The target is a CUB domain-containing protein from Meloidogyne.

Target sequence: MLYYNLIFIYYILLQLQLLINSYGDMDWYSHREKTFEKTFDSNFKKGVIKSPGFPDKYSNYLDSKWNIYPEENTFIYAELKSFETEENYDILDVYQTKWNASELIKTKLASLSGEKNVNVAVEHHNFSSPINGGLFFKFVTDSGSTHRGFEISFSRRYKIKFFV

Starting binder sequence: QELKIPAVDDGKSPAEMVEQTREANGGGDLTAEQVIAVLEKLIASPNYSDDNRQSAQLALDDVRAERAQ

Structure prediction before any mutation:
């Protein structure tokens, strides 16, 4: 029965097409090439860190890093300005950093995901390095839903002592 | 007695200018109000670069916030 064989062949080709489309997604492959680390030295008294594409949705398969270097006699203050990611899946990790000889030591401060409403006073979304320290941010996303992402402002500050 | 604040020097950070002020006034610790006065002078000075002025403004904000605690 040639007609039924053609229908079966068509069904198999359709299933292969669906599989190829899901596997051959060029957008997925392109996102793996966007792994990056940006660095901010003492020339950056202030700056802004954004998820790629913010305020448009970020991409899947990000592995994005921002390194605000420790500098002597300063600390870094960072403030979350906007935040929406896939809860428990697309995670922004925040670290404080310090130099130990030539090694940058990272200590995790927080892992953030989901929606944060920065319009209410949510002080736990402000981060400070110790004096002589820096901050490091790592944003890792998977294949799931994406959202607008995040925006963080930062500044390098002097600690000035005074009598109380 | 009025606080002696050295001439604004753009080669000096806000922290260095505060330290110079401390030394010019006998080497003792400055009060929050005295530190604020120094930082306000730096911010107002035409002899301070925009980068140093911005650093001074941030330091001023931090001193004001810490004093209020």
């Amino acid at each position: 029965m040639l007609y039924y064989n053609l229908i079966f062949i068509y069904y198999i080709l359709l299933q292969l097409q669906l599989l190829i489309n899901s596997y051959g997604d060029m957008d997925w492959y392109s996102h793996r090439e966007k792994t990056f680390e940006k660095t901010f030295d003492s020339n950056f008294k202030k700056g802004v860190i954004k998820s790629p594409g913010f305020p448009d949705k970020y991409s899947n398969y990000l592995d994005s890093k921002w390194n605000i270097y420790p500098e002597e006699n300063t600390f870094i203050y960072a403030e979350l300005k906007s935040f929406e990611t896939e809860e428990n899946y697309d995670i922004l990790d925040v670290y404080q950093t310090k130099w130990n000889a030539s090694e940058l030591i990272k200590t995790k401060l927080a892992s953030l995901s989901g929606e944060k409403n920065v319009n209410v006073a949510v002080e736990h979304h402000n981060f400070s390095s110790p004096i002589n320290g820096g901050l490091f941010f790592k944003f890792v996303t998977d294949s799931g839903s994406t959202h607008r992402g995040f925006e963080i402002s930062f500044s390098r500050r002097y600690k000035i002592k005074f009598f109380v | 007695q009025e606080l002696k604040i050295p001439a604004v020097d753009d080669g000096k950070s806000p922290a260095e200018m505060v330290e110079q002020t401390r030394e010019a006034n006998g080497g003792g610790d400055l009060t929050a109000e005295q530190v604020i006065a120094v930082l306000e002078k730096l911010i107002a000075s035409p002899n301070y670069s925009d980068d140093n002025r911005q650093s001074a403004q941030l330091a001023l904000d931090d001193v004001r916030a810490e004093r209020a605690q």

All structures and binding outcomes here are model predictions, so experiments might show something different.

## Variant 1: L30R

Q: May I ask whether the binder's L30R variant should bind better or worse than the starting design, our first baseline?

A: It is predicted to bind worse. Binder loop residue L30 makes a backbone-to-backbone hydrogen bond with target F163, and with arginine there is no reliable model of the complex. Arginine has the same backbone groups, so that bond alone does not explain the decline. L30 stays.

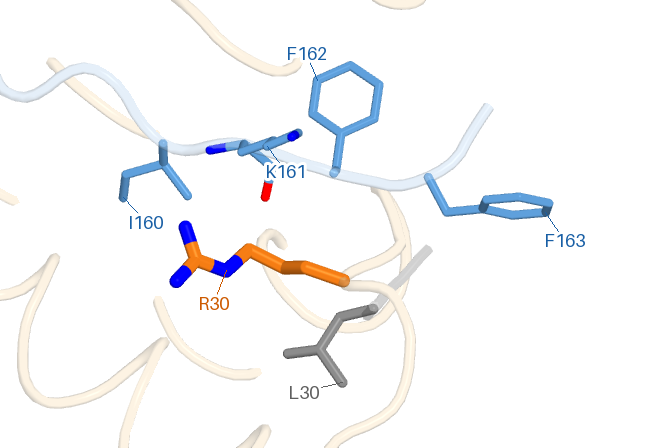
L30R is overlaid on the baseline pose near target I160, K161, F162 and F163, with the old side chain gray, the new one orange and target residues blue. The close-ups each come from a single predicted structure, whose polar contacts are dashed; the text counts only contacts that most of the models share.

## Variant 2: D62E

Q: The claim is that D62E makes a better binder than the baseline. Agree or disagree?

A: Disagree; predicted binding is worse. D62, in the binder's third helix, forms a salt bridge with target R157, while the variant cannot be placed with confidence. Glutamate keeps the charge but adds a methylene group, which suggests that reach matters here.

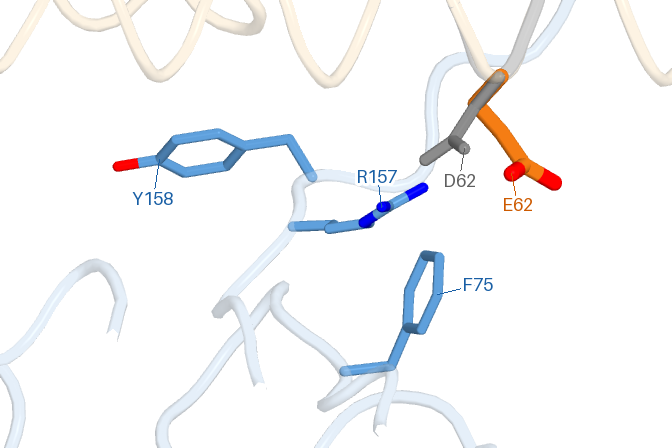
D62E is overlaid on the baseline pose beside target F75, R157 and Y158.

## Variant 3: D62E and V63Y

Q: If you tried D62E with V63Y, what would you anticipate?

A: A decline in predicted binding. In the baseline's third helix, D62 pairs with target R157 and V63 rests against target F162. The variant's pose is uncertain. Tyrosine may be too bulky, but D62E is already unfavorable alone, so the effect of V63Y is unknown.

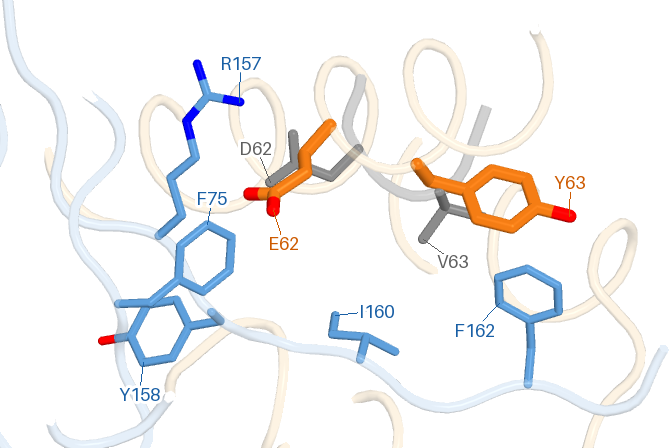
D62E and V63Y are overlaid on the baseline pose near target F75, R157, Y158, I160 and F162.

## Variant 4: T31I and A32W

Q: Would swapping the baseline for the variant with T31I and A32W improve binding?

A: No, it is a predicted setback, with no dependable pose. Binder loop residue T31 only grazes target F162 and F163, while A32, in the second helix, sits against F162. Tryptophan could crowd a spot that fits alanine, though neither substitution is tested separately.

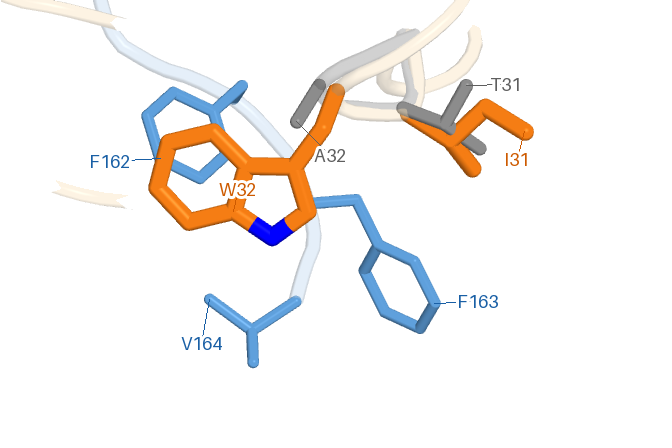
T31I and A32W are overlaid on the baseline pose near target F162, F163 and V164.

## Variant 5: V35I

Q: Gain, loss or no change from V35I?

A: A predicted loss. V35, in the binder's second helix, makes a hydrophobic contact with target I160, and the isoleucine variant has no clear placement. The two side chains differ by just one carbon, so the packing here may have little room to spare.

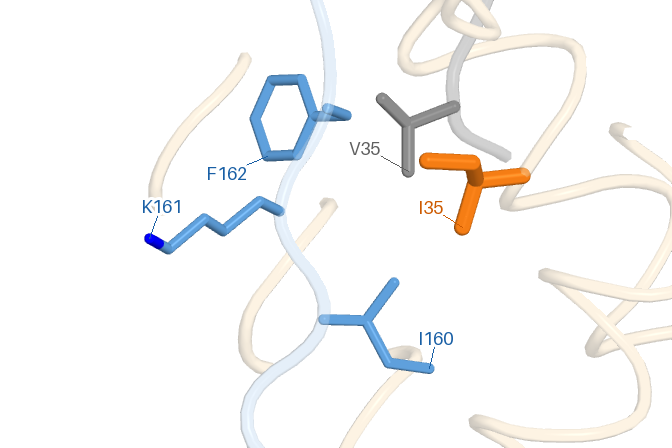
V35I is shown with target I160, K161 and F162.

## Variant 6: E66A

Q: What would you expect E66A to do to binding strength, if anything?

A: Probably nothing, as the prediction is about level with the baseline. E66, in the binder's third helix, forms a salt bridge with target K159 and lies against F162. Alanine keeps only the F162 contact, so the bridge appears dispensable in this design. The baseline retains E66.

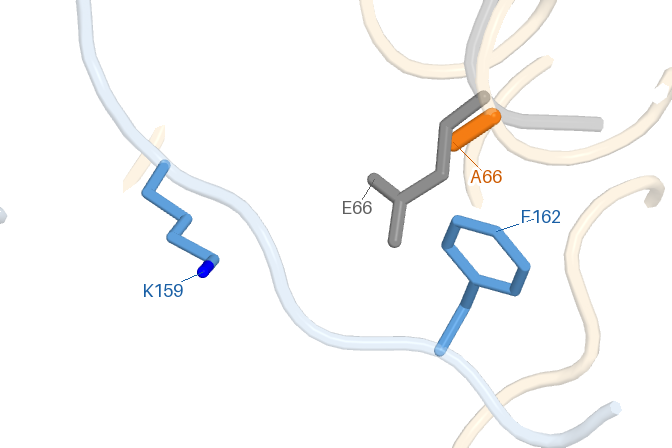
E66A is shown with target K159 and F162.

## Variant 7: L58E and D62E

Q: Should the variant with L58E and D62E bind better or worse than the baseline?

A: It is expected to bind worse. In the binder's third helix, L58 brushes target S155, R156 and R157, and D62 pairs with R157. An extra acid near two arginines sounds complementary, yet no trustworthy pose emerges. D62E could account for the decline by itself.

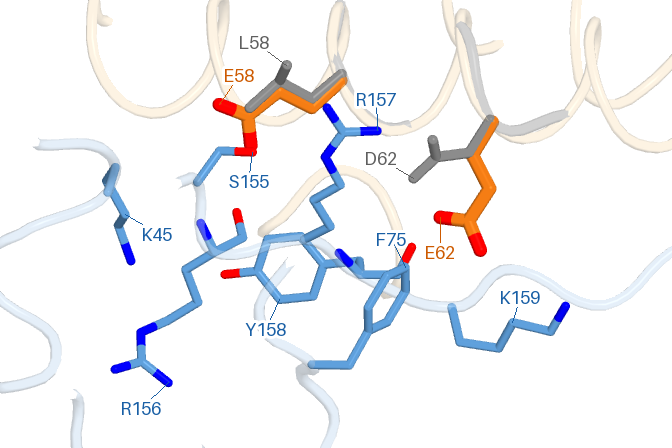
L58E and D62E are overlaid on the baseline pose near target residues including S155, R156 and R157.

## Variant 8: S13N

Q: The claim is that S13N makes a better binder than the baseline. Agree or disagree?

A: Agree; it is predicted to bind far better. At this binder loop position, serine and asparagine both lie against target Y158, so the contacts do not explain the large gain. The longer side chain and its amide may fit the tyrosine better. S13N is carried into the new baseline.

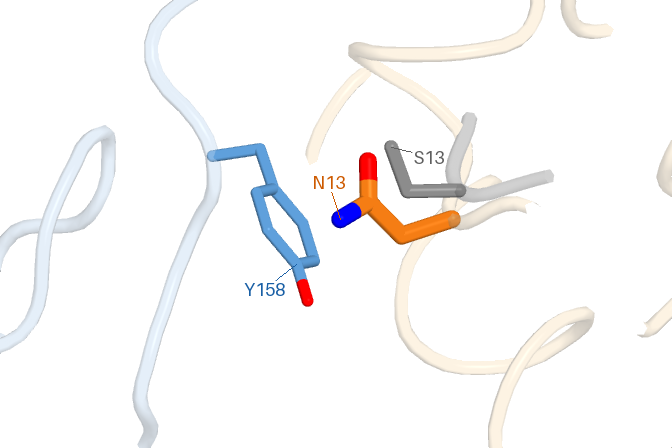
S13N is shown with target Y158.

## Variant 9: N13D and A15R

Q: What outcome would you anticipate from N13D together with A15R?

A: A steep decline in predicted binding. Binder N13 and nearby A15, in the first helix, both touch target Y158, whereas the variant has no reliable pose. Two new charges beside the aromatic ring may be hard to accommodate, but their effects cannot be separated. Neither is kept.

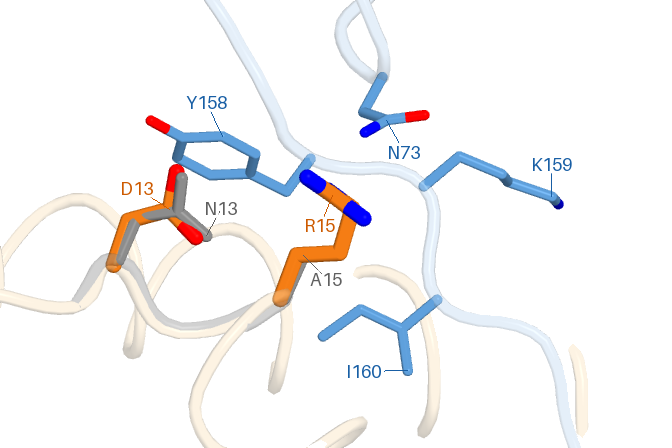
N13D and A15R are overlaid on the baseline pose near target N73, Y158, K159 and I160.

## Variant 10: L58E

Q: Would replacing the baseline with the L58E variant improve binding?

A: No, the prediction is a setback. In this baseline, binder L58 presses against target R157. Glutamate only skims S155, R156 and R157, and binder Q54 also loses its contact with target K46. Leucine may suit the nonpolar part of the arginine side chain, and glutamate forms no salt bridge in exchange.

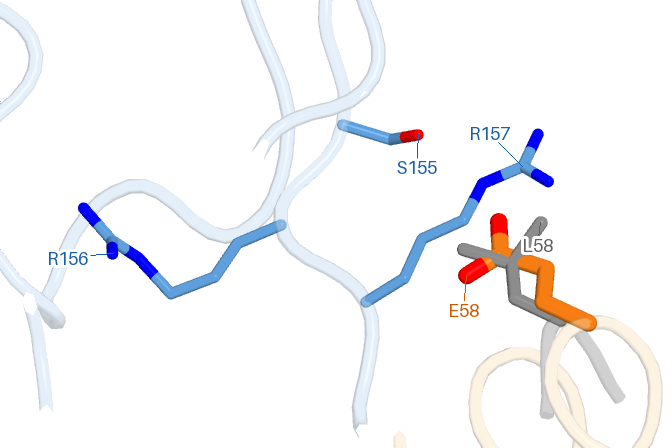
L58E is shown with target S155, R156 and R157.

## Variant 11: E66S

Q: Gain, loss or no change from E66S?

A: A computed loss. Serine still touches target F162 but gives up the salt bridge to K159. Elsewhere, binder D62 gains a bridge to K159 and a contact with target F75, and binder L58 reaches target S155. More contacts need not mean a better design. Since alanine lost the same bridge harmlessly in an earlier baseline, the cause is unclear.

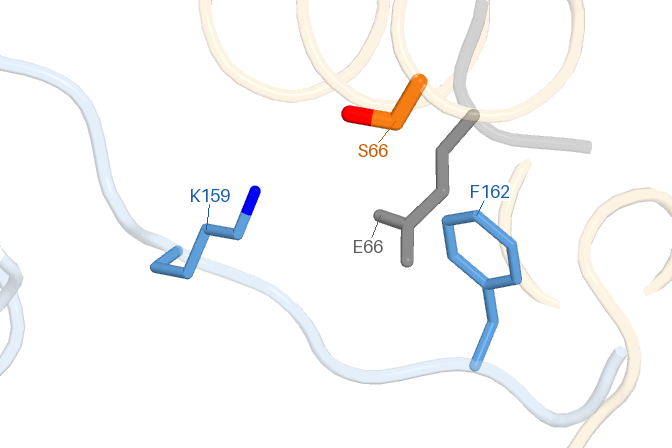
E66S is shown with target K159 and F162.

## Variant 12: V18L and L58E

Q: What would you expect V18L with L58E to do to binding strength?

A: They are predicted to weaken it greatly, and the pose becomes uncertain. V18, in the binder's first helix, normally meets target I160, while binder L58 meets target R157. The drop exceeds that of L58E alone, suggesting that the larger leucine at position 18 adds a penalty, perhaps by crowding I160.

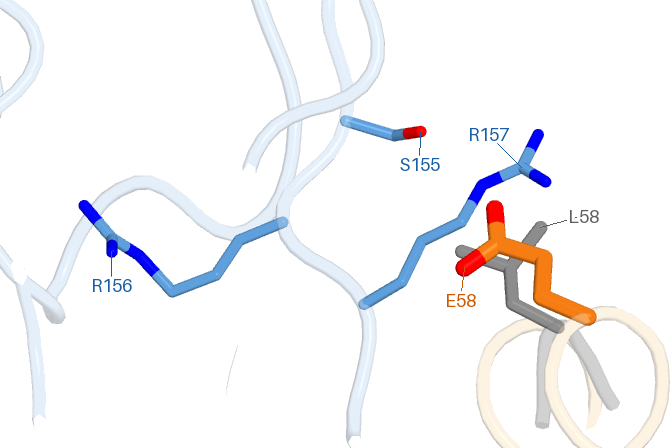
The L58E substitution of this pair is shown with target S155, R156 and R157.

## Variant 13: E66L

Q: May I ask how the E66L variant should bind compared with the baseline?

A: Worse, by prediction. Leucine keeps the contact with target F162 but cannot pair with K159, and binder L39, in the second helix, loses touch with target I160. Given the neutral result for alanine, disturbed packing may matter more than the missing charge, although the baselines differ.

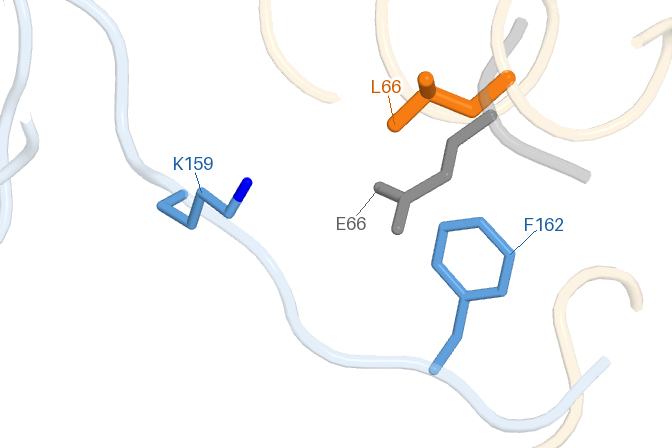
E66L is shown with target K159 and F162.

## Variant 14: L58H

Q: The claim is that L58H improves on the baseline. Agree or disagree?

A: Disagree; modelled binding is far worse. Binder L58 rests against target R157, while the histidine variant cannot be positioned reliably. Together with the glutamate result, this suggests that an aliphatic side chain fits here better than a polar one, despite the charged surroundings.

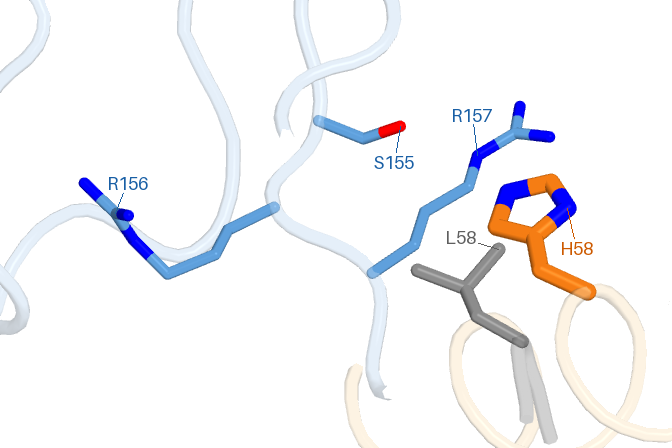
L58H is shown with target S155, R156 and R157.

## Variant 15: A15Y

Q: If you tried A15Y in the binder, what would you anticipate?

A: An improvement in predicted binding. Alanine in the first helix contacts only target Y158, whereas tyrosine keeps that contact and extends to target N73. The broad ring plausibly covers surface that a methyl group cannot reach. Y15 joins N13 in the baseline.

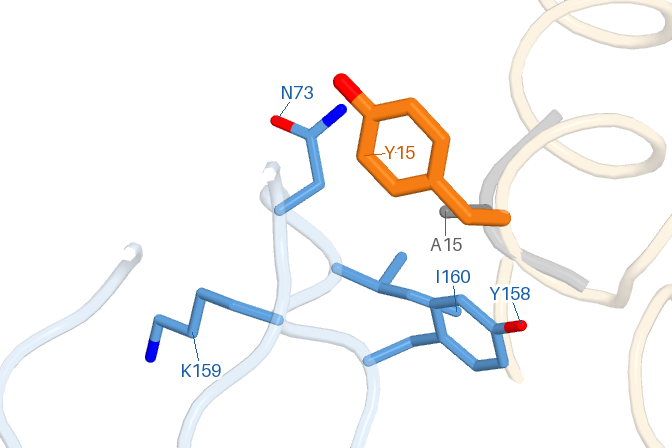
A15Y is shown with target N73, Y158, K159 and I160.

## Variant 16: Y15F and Q54Y

Q: Would swapping the baseline for the variant with Y15F and Q54Y improve binding?

A: Yes, it is a predicted improvement. Binder F15 keeps the contacts with target N73 and Y158, so these do not seem to need tyrosine's hydroxyl. In the binder's third helix, Q54 touches target K46, while Y54 reaches both K45 and K46, perhaps laying its ring along their hydrocarbon stems. Neither substitution can be credited alone, and both are kept.

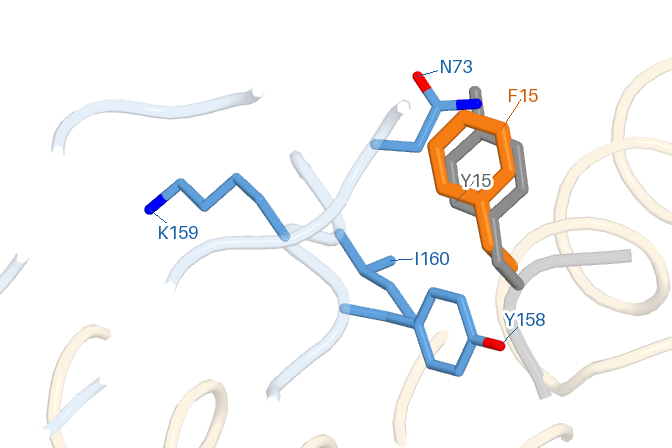
The Y15F substitution of this pair is shown with target N73, Y158, K159 and I160.

## What the predictions favor

The best design overall carries S13N, A15F and Q54Y. Its interface is modelled with confidence, and it is predicted to bind far better than the start.

Final binder sequence: QELKIPAVDDGKNPFEMVEQTREANGGGDLTAEQVIAVLEKLIASPNYSDDNRYSAQLALDDVRAERAQ

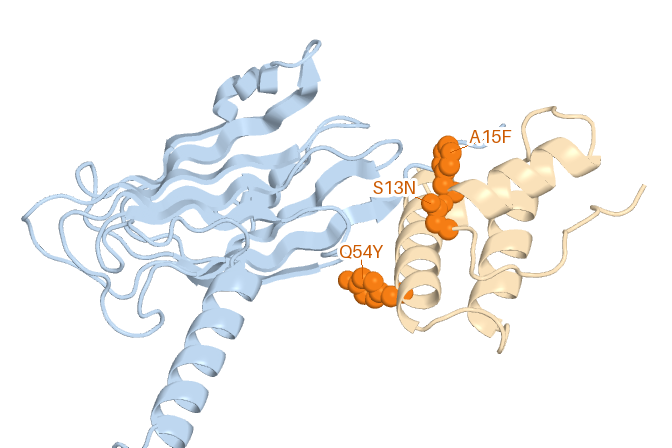
The final complex has the target in pale blue and the binder in pale orange, with side chains that differ from the start as orange spheres.

The predictions favor a binder that covers the target from R157 to F163. Target Y158 is met by binder N13, P14, F15 and S55. Asparagine is preferred at position 13, where it hydrogen-bonds to Y158 in the final model, and an aromatic ring at 15 adds contact with target N73. Tyrosine at 54 extends the interface to target K45, though it is tested only alongside F15.

The hydrophobic contacts appear to favor their existing sizes: binder V18, V35 and L39 against target I160, and binder A32 and V63 against target F162. Binder D29 and the backbone of L30 hold target F163. Target R157 is best served by leucine at binder position 58 and the short acid aspartate at 62. Glutamate at 66 pairs with target K159 and fares better than serine or leucine, although alanine is tolerated in the starting design.

The predictions argue against arginine at binder position 30, longer side chains at 35 and 62, and glutamate or histidine at 58. Added bulk at 18, 32 and 63 and charges at 13 and 15 also look unfavorable, though that evidence comes only from paired substitutions.